The binder covers one compact patch on its target, a winged helix-turn-helix transcriptional regulator from Bifidobacterium. The patch is one face of a helix, together with the strands and loops that lie beside it. Proteins of this family typically use such a helix and the adjoining wing to grip DNA.

Target sequence: MLTRGDITLDSTRRLVFRDHGRTLVKLTPKEYGILLELMRAEGGYVTAHELYDAVWDEPTAADPTDVIKTTIYSLRRKLADREAIVSTRGEGYRLQ

The helix supplies Asp66, Val67, Lys69, Thr70, Tyr73, Arg76 and Arg77. Beside it lie Arg82, Glu83 and Arg89 in loops, and Ile85, Val86, Ser87 and Tyr93 in strands. The surface is therefore rich in positive charge, with an exposed aromatic ring, Tyr73, near its middle and a smaller, less charged area around Val67 and Thr70.

The binder is a minibinder of 63 residues, and this is the design from which the work began.

Starting binder: MKFSKEIQEFLDKNLSKKQRESFERSYAFASGGKEWSDEATKDFLWSFLMDDGLDDALAALAA

Predicted complex (target, then binder):
Amino acid sequence: MLTRGDITLDSTRRLVFRDHGRTLVKLTPKEYGILLELMRAEGGYVTAHELYDAVWDEPTAADPTDVIKTTIYSLRRKLADREAIVSTRGEGYRLQ
Amino acid sequence: MKFSKEIQEFLDKNLSKKQRESFERSYAFASGGKEWSDEATKDFLWSFLMDDGLDDALAALAA
């Protein structure tokens, strides 16, 4: 069981909750994988390429930036918190 | 690709030509070439601005 902010991730059951365990969040497999990597980083930055390599089964795309941006957008919306995942140019993404 | 007048004015005021082109490419990718509602478009714009570190534009959108 991983917890950060209001987010709870049960890796055994592959369930994600927001609002301190009150609301189940339905994620696609790619969205779940990205969130898991960000949770495991414990507030550390993970680059778009690192997220792609960890979550997609394929070799790194020529430029995974748009795929990652789109998935992060969807994940922010489903977590109901625009600032849950932050980005810094050159460093990538992290959970606050 | 057609944005509402409000969104067009925001993009013109707060993004350079190059940044606006980047936004439109990312938006087309995310939307599959479809036109989202103003609400959904603003949600994506927020995410785009945060990812590209456009802090002044992000603050303007939040107002």

Two of its helices meet the target. Helix 2 brings Ser26, Phe29 and Ala30 to the Asp66 end of the target helix, while helix 3 lays Asp43, Phe44, Trp46, Ser47, Met50, Asp51 and Asp52 along the tyrosine and the arginines. Structures and outcomes alike are computed: whether a mutant counts as a better binder was judged from interface scores on predicted structures, not from any measurement. Each mutant below was compared with the baseline, meaning the best design so far.

The first mutant carried Asp51→Ala. In the baseline, Asp51 on helix 3 formed a salt bridge with the target's Arg76 and a hydrogen bond to Tyr93, which it also touched, while its backbone hydrogen-bonded to Ser87. The substitution was predicted to be severely damaging, and the baseline stood. Alanine could not be placed reliably against the target. It has neither charge nor polar side-chain atoms, so the loss of the partner for Arg76 and Tyr93 is the likely reason.

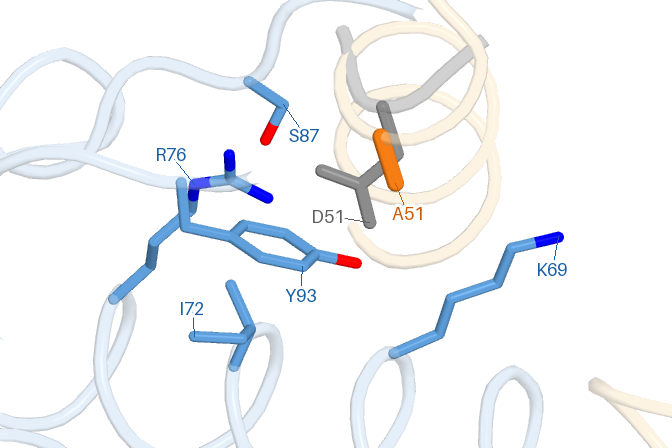
Asp51→Ala on the binder, with the old side chain in gray, the new one in orange and target residues, including Arg76, Ser87 and Tyr93, in blue. These views use one predicted model apiece and draw its polar contacts as dashes; some don't hold up in repeat predictions, and the text doesn't count them.

Next came Ser47→Asn, also on helix 3. Ser47 rested against the target's Tyr73 and hydrogen-bonded to Arg76. By the score the mutant was far inferior, so the baseline was kept. The model gave no dependable position for Asn47. Asparagine can also form hydrogen bonds, so polarity alone does not explain the result; its greater bulk in a spot that held a small serine may.

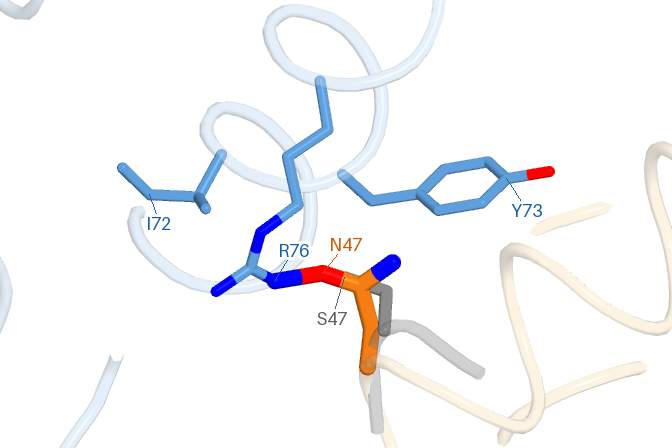
Ser47→Asn on the binder, beside the target's Ile72, Tyr73 and Arg76.

The following mutant moved to helix 2 with Ser26→Asn/Phe29→Tyr. Ser26 hydrogen-bonded to the target's Asp66, and Phe29 lay against Asp66, Val67 and Thr70. Together the substitutions were predicted to be harmful, plainly though not drastically, and the baseline was unchanged. Neither new side chain settled into a trustworthy pose. Asparagine is larger than serine, and tyrosine adds a polar hydroxyl to a mostly nonpolar contact; either could be at fault, and the pair does not say which.

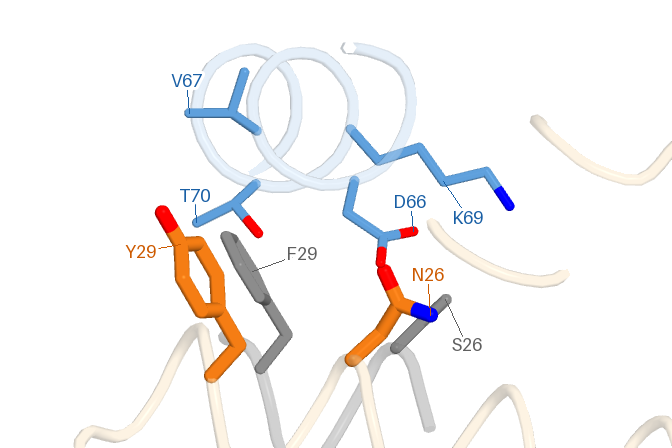
Ser26→Asn and Phe29→Tyr on the binder, near the target's Asp66, Val67, Lys69 and Thr70.

Phe48→Trp was then tried on helix 3, where Phe48 made only marginal contact with the target's Lys69. This mutant was superior by the score and became the new baseline. Trp48 now lay firmly against Lys69. A likely reason is size: the larger aromatic side chain can cover more of the lysine's long hydrocarbon portion.

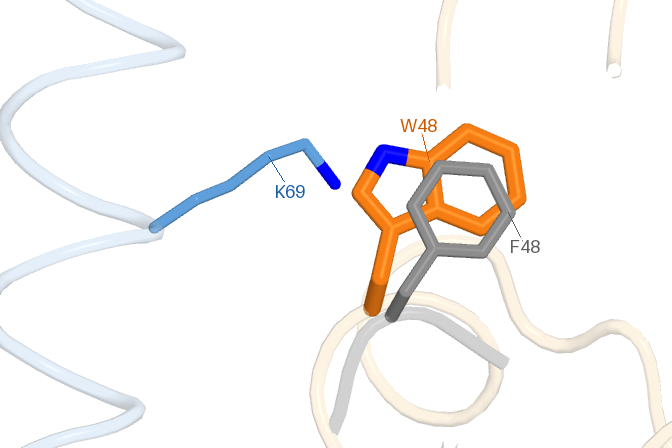
Phe48→Trp on the binder, next to the target's Lys69.

On that baseline, Asp43→Leu/Asp52→Glu changed two acidic positions of helix 3. Asp43 touched the target's Tyr73 and formed a salt bridge with Arg82; Asp52 formed one with Lys69. The pair was predicted to be advantageous and was carried forward. Leu43 gave up its charge but contacted Tyr73, Arg77 and Arg82, while Glu52 paired with both Lys69 and Arg89. Glutamate's longer side chain probably helps it serve two positive partners, although the gain belongs to the pair and cannot be divided between them.

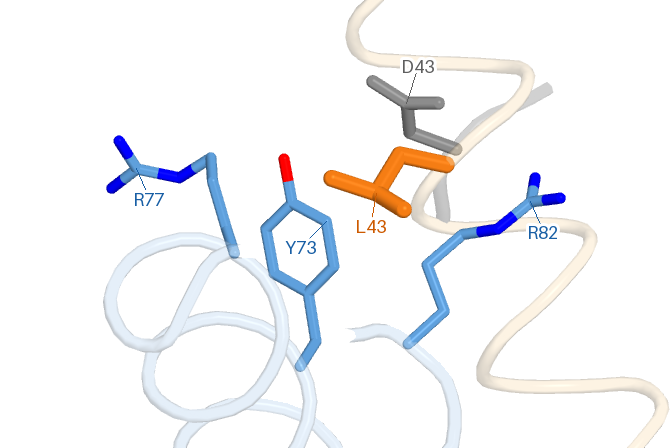
Asp43→Leu on the binder, facing the target's Tyr73, Arg77 and Arg82.

Phe44→Pro/Gly53→Ala came next. Phe44, on helix 3, lay against the target's Tyr73, whereas Gly53, in the loop just beyond, had no lasting contact with the target. The mutant scored far below the baseline, which stayed in place. Neither new residue was positioned with confidence. Proline removes the aromatic ring and also tends to disrupt helices, so it is the more likely culprit, though the two substitutions were not separated.

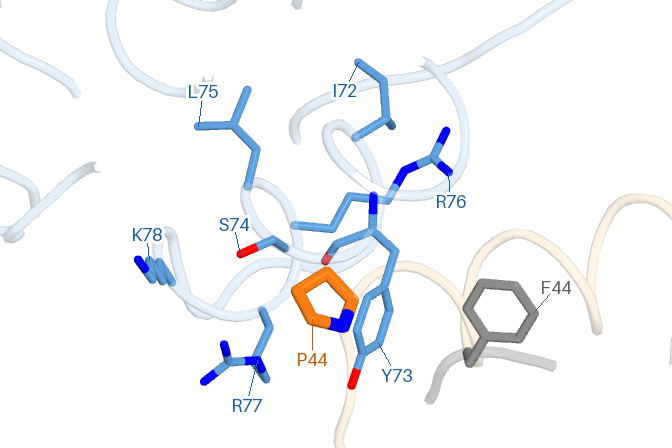
Phe44→Pro on the binder, laid onto the earlier design's pose, with the target's Tyr73 and its neighbors along the helix.

Leu43→Asp/Glu52→Gln followed, restoring the original residue at 43 and neutralizing 52. Leu43 covered the target's Tyr73, Arg77 and Arg82, and Glu52 held its salt bridges to Lys69 and Arg89. The combination was predicted to be highly damaging, and the baseline remained. Asp43 regained its salt bridge with Arg82 and still touched Tyr73, but Gln52 made only faint contact with its former partners. The missing negative charge at 52 is a reasonable explanation, if not an isolated one.

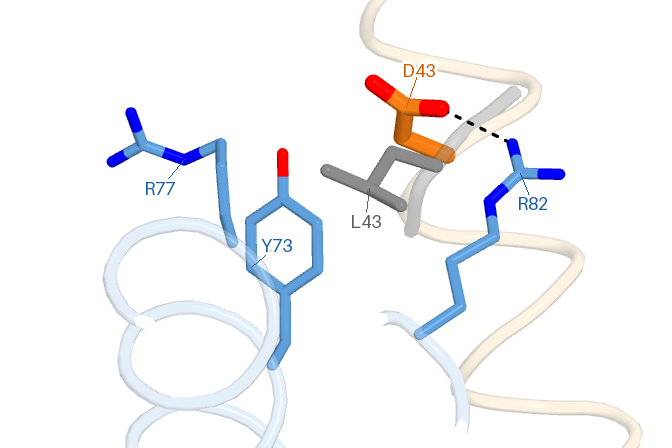
Leu43→Asp on the binder, facing the target's Tyr73, Arg77 and Arg82.

In Ser26→Pro/Glu52→Lys, one substitution fell on each helix. Ser26 supplied the hydrogen bond to the target's Asp66, and Glu52 the salt bridges to Lys69 and Arg89. The mutant was far inferior by the score and was not adopted. No reliable pose emerged for either residue. Lysine would set a positive charge near two others, so repulsion probably contributed, but proline's loss of the serine hydroxyl may have mattered as well.

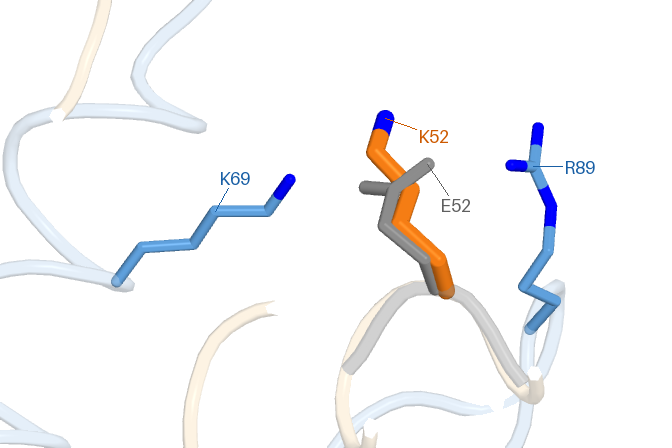
Glu52→Lys on the binder, laid onto the earlier design's pose, near the target's Lys69 and Arg89.

Leu43→Asp/Trp46→Tyr then tested two more helix 3 positions. Leu43 had its contacts with the target's Tyr73, Arg77 and Arg82, and Trp46 lay against Arg82. These substitutions were predicted to be harmless, with a score about level with the baseline's, so the baseline was retained. Asp43 again combined contact with Tyr73 and a salt bridge to Arg82, and Tyr46 kept touching Arg82. Position 43 thus seems able to meet this arginine through either charge or nonpolar contact.

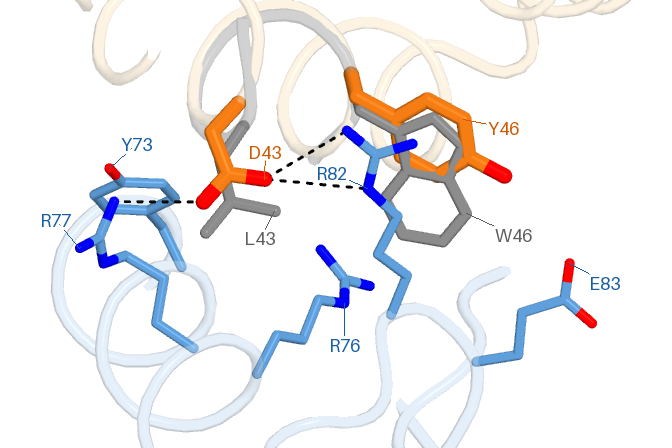
Leu43→Asp and Trp46→Tyr on the binder, around the target's Tyr73, Arg77, Arg82 and Glu83.

Phe44→His, made alone, replaced the phenylalanine that lay against the target's Tyr73. It was predicted to be very harmful, and the baseline held. His44 had no dependable placement. Histidine is still aromatic, but it is smaller and more polar, which suggests that a ring by itself is not enough here.

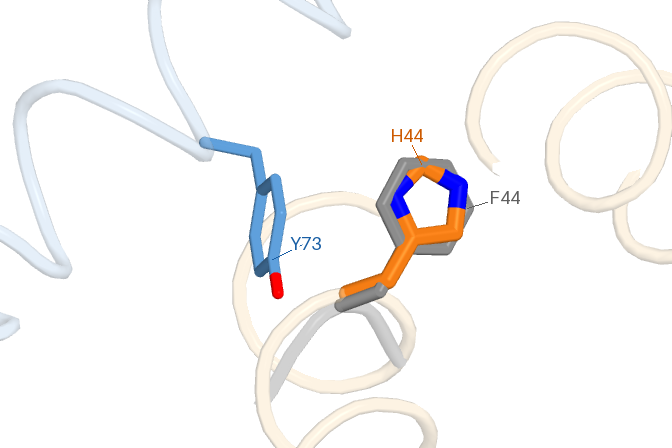
Phe44→His on the binder, laid onto the earlier design's pose, beside the target's Tyr73.

The same position changed in Ala40→Gly/Phe44→Val. Ala40, one turn earlier on helix 3, just grazed the target's Tyr73, while Phe44 made the fuller contact with it. By the score this mutant was inferior by a wide margin, leaving the baseline as it was. Neither residue found a convincing pose. Valine is nonpolar but smaller and without a ring, so lost contact area is a plausible cause; glycine, which loosens helices, may have added to it.

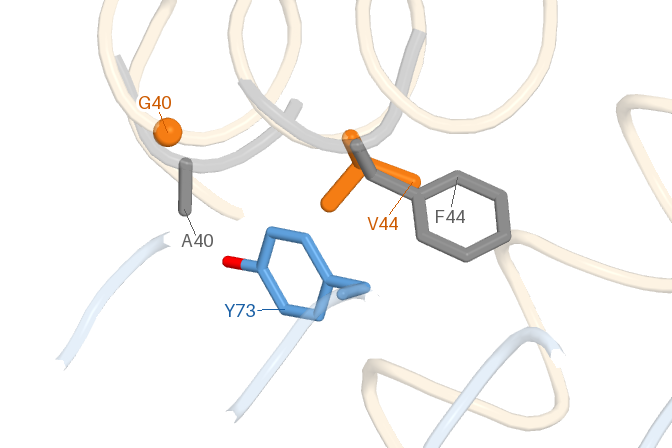
Ala40→Gly and Phe44→Val on the binder, beside the target's Tyr73.

Phe44→Thr put a small, partly polar side chain, on its own, where phenylalanine had met the target's Tyr73. The substitution was predicted to be severely damaging and was set aside. Thr44 could not be located with confidence. Threonine offers little nonpolar surface to a tyrosine ring, which probably accounts for the drop.

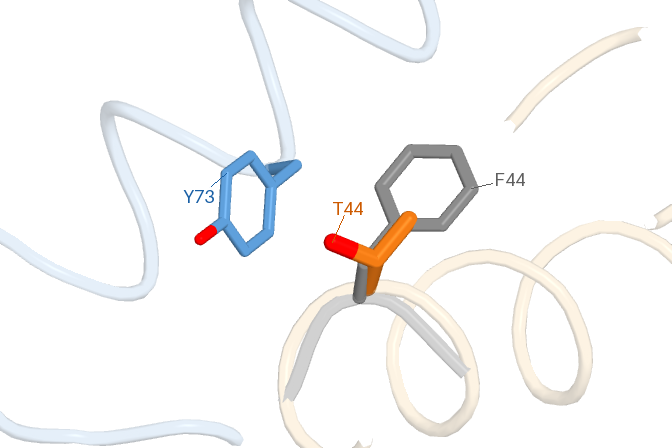
Phe44→Thr on the binder, laid onto the earlier design's pose, beside the target's Tyr73.

Ala30→Asn/Trp46→Glu altered both helices. Ala30 sat against the target's Thr70, and Trp46 against Arg82. The pair was predicted to be strongly harmful, and the baseline did not change. Both new side chains lacked a credible pose. Each substitution swapped a mainly nonpolar side chain for a polar or charged one, a likely source of trouble, but the contacts do not show which mattered more.

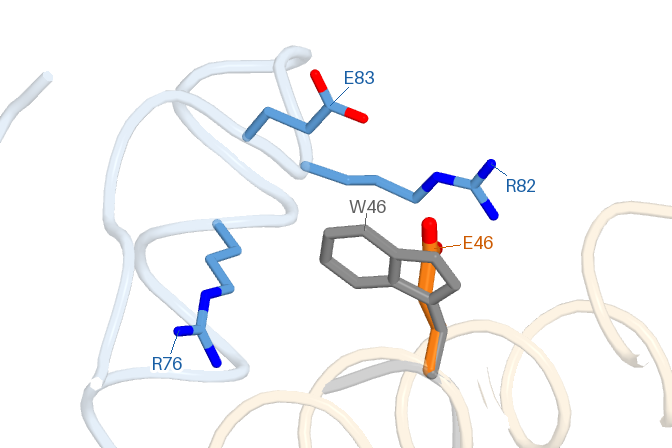
Trp46→Glu on the binder, laid onto the earlier design's pose, near the target's Arg76, Arg82 and Glu83.

With Phe29→Tyr/Glu52→Ala, tyrosine returned to position 29. Phe29 touched the target's Asp66 and Val67, and Glu52 held Lys69 and Arg89 by salt bridges. The mutant ranked far below the baseline, which was kept. Tyr29 lay against Asp66, Val67 and also Thr70, whereas Ala52 merely brushed Arg89. Since contact at 29 survived, the lost charge at 52 is the likelier cause, though not a proven one.

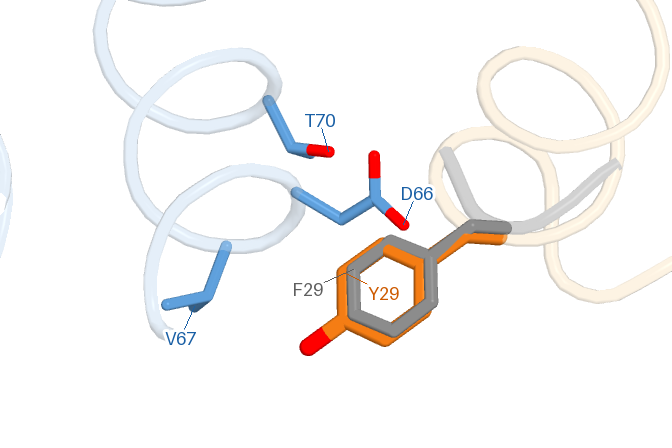
Phe29→Tyr on the binder, against the target's Asp66, Val67 and Thr70.

Ser26→Arg was examined by itself, replacing the serine that hydrogen-bonded to the target's Asp66. It was predicted to be severely harmful, and the baseline stayed. Arg26 was not placed reliably. Its charge is opposite to that of Asp66, yet this did not rescue the mutant; the side chain is probably too large for a place that suited serine.

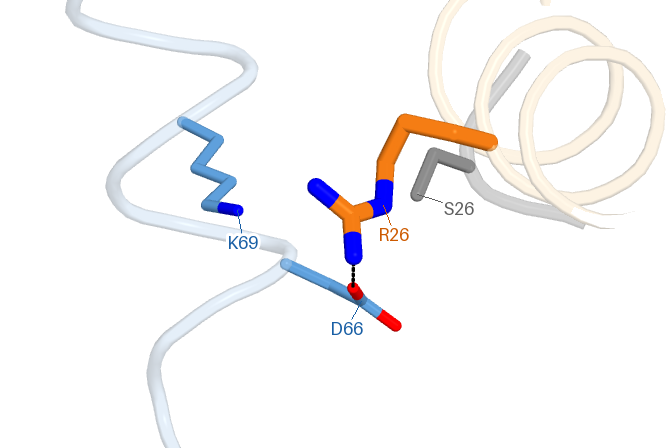
Ser26→Arg on the binder, near the target's Asp66 and Lys69.

Phe29→Val/Glu52→Asp shortened two side chains. Phe29 contacted the target's Asp66 and Val67, and Glu52 formed salt bridges with Lys69 and Arg89. The outcome was again far inferior by the score, and nothing was carried forward. Neither Val29 nor Asp52 had a trustworthy pose. Aspartate had served at 52 in the starting design, so the loss of the aromatic ring at 29 draws more suspicion, without being isolated.

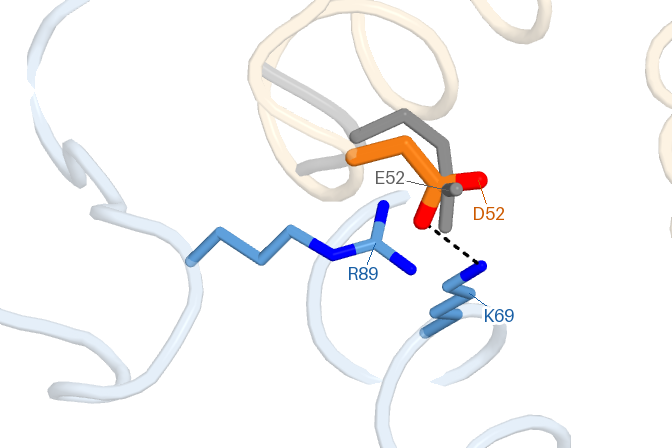
Glu52→Asp on the binder, near the target's Lys69 and Arg89.

Arg25→Lys/Trp46→Tyr paired a helix 2 residue that had no lasting contact with the target and the tryptophan lying against Arg82. The mutant was predicted to be helpful and became the new baseline. Lys25 still made no steady contact, while Tyr46 touched both Arg82 and Glu83 and hydrogen-bonded to Glu83. Tyrosine keeps an aromatic ring and adds a polar hydroxyl, which may explain the gain, although Arg25→Lys cannot be excluded as a contributor.

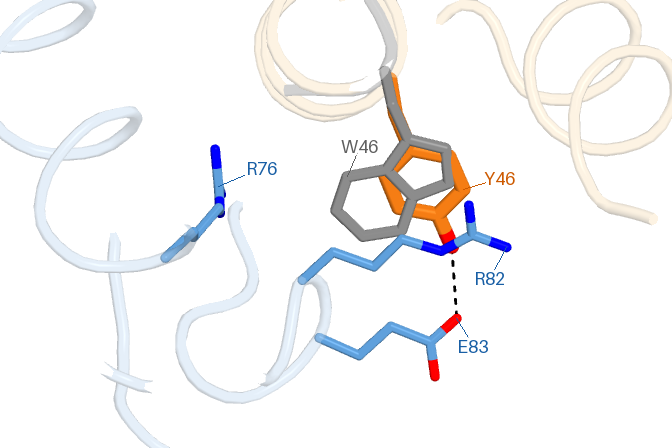
Trp46→Tyr on the binder, beside the target's Arg76, Arg82 and Glu83.

That mutant is the best design overall, and it scored far above the starting one. It differs by Arg25→Lys, Asp43→Leu, Trp46→Tyr, Phe48→Trp and Asp52→Glu.

Final binder: MKFSKEIQEFLDKNLSKKQRESFEKSYAFASGGKEWSDEATKLFLYSWLMDEGLDDALAALAA

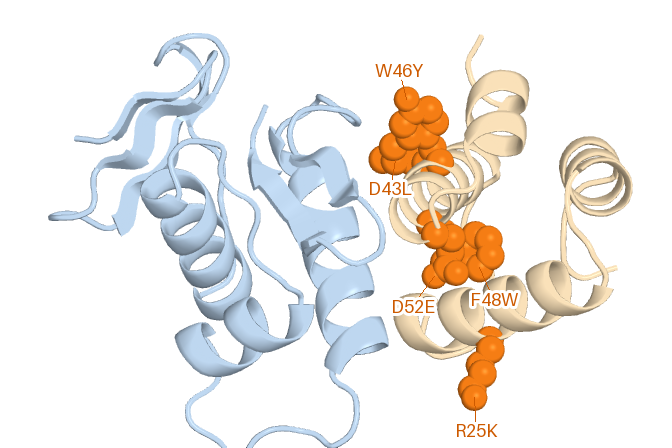
The whole final complex, with the target in pale blue, the binder in pale orange and the side chains that differ from the start shown as orange spheres.

What does this target want from a binder? The predictions favor a phenylalanine at position 44 against the target's Tyr73: proline, histidine, valine and threonine all fared far worse, two of them as single substitutions. They also favor acids facing the basic patch. Asp51, which meets Arg76, Ser87 and Tyr93, did not tolerate alanine. At 52, glutamate suits Lys69, and glutamine, lysine and alanine all appeared in much poorer mutants, though always with a second substitution.

Small serines are favored at 26, near Asp66, and at 47, near Tyr73 and Arg76; arginine at 26 and asparagine at 47 each failed alone. Phenylalanine at 29 is the safest choice beside Val67, but its replacements were never tested singly. Ala30 against Thr70 is likewise best left alone, on thinner evidence.

Other positions allow more choice. Position 43 can apparently use leucine or aspartate near Arg82. Position 46 favors an aromatic residue, with tyrosine also reaching Glu83, and tryptophan at 48 improved on phenylalanine. Above all, the predictions advise against placing positive charge near Lys69 and Arg89, bulk at the serine positions, or anything other than phenylalanine against Tyr73.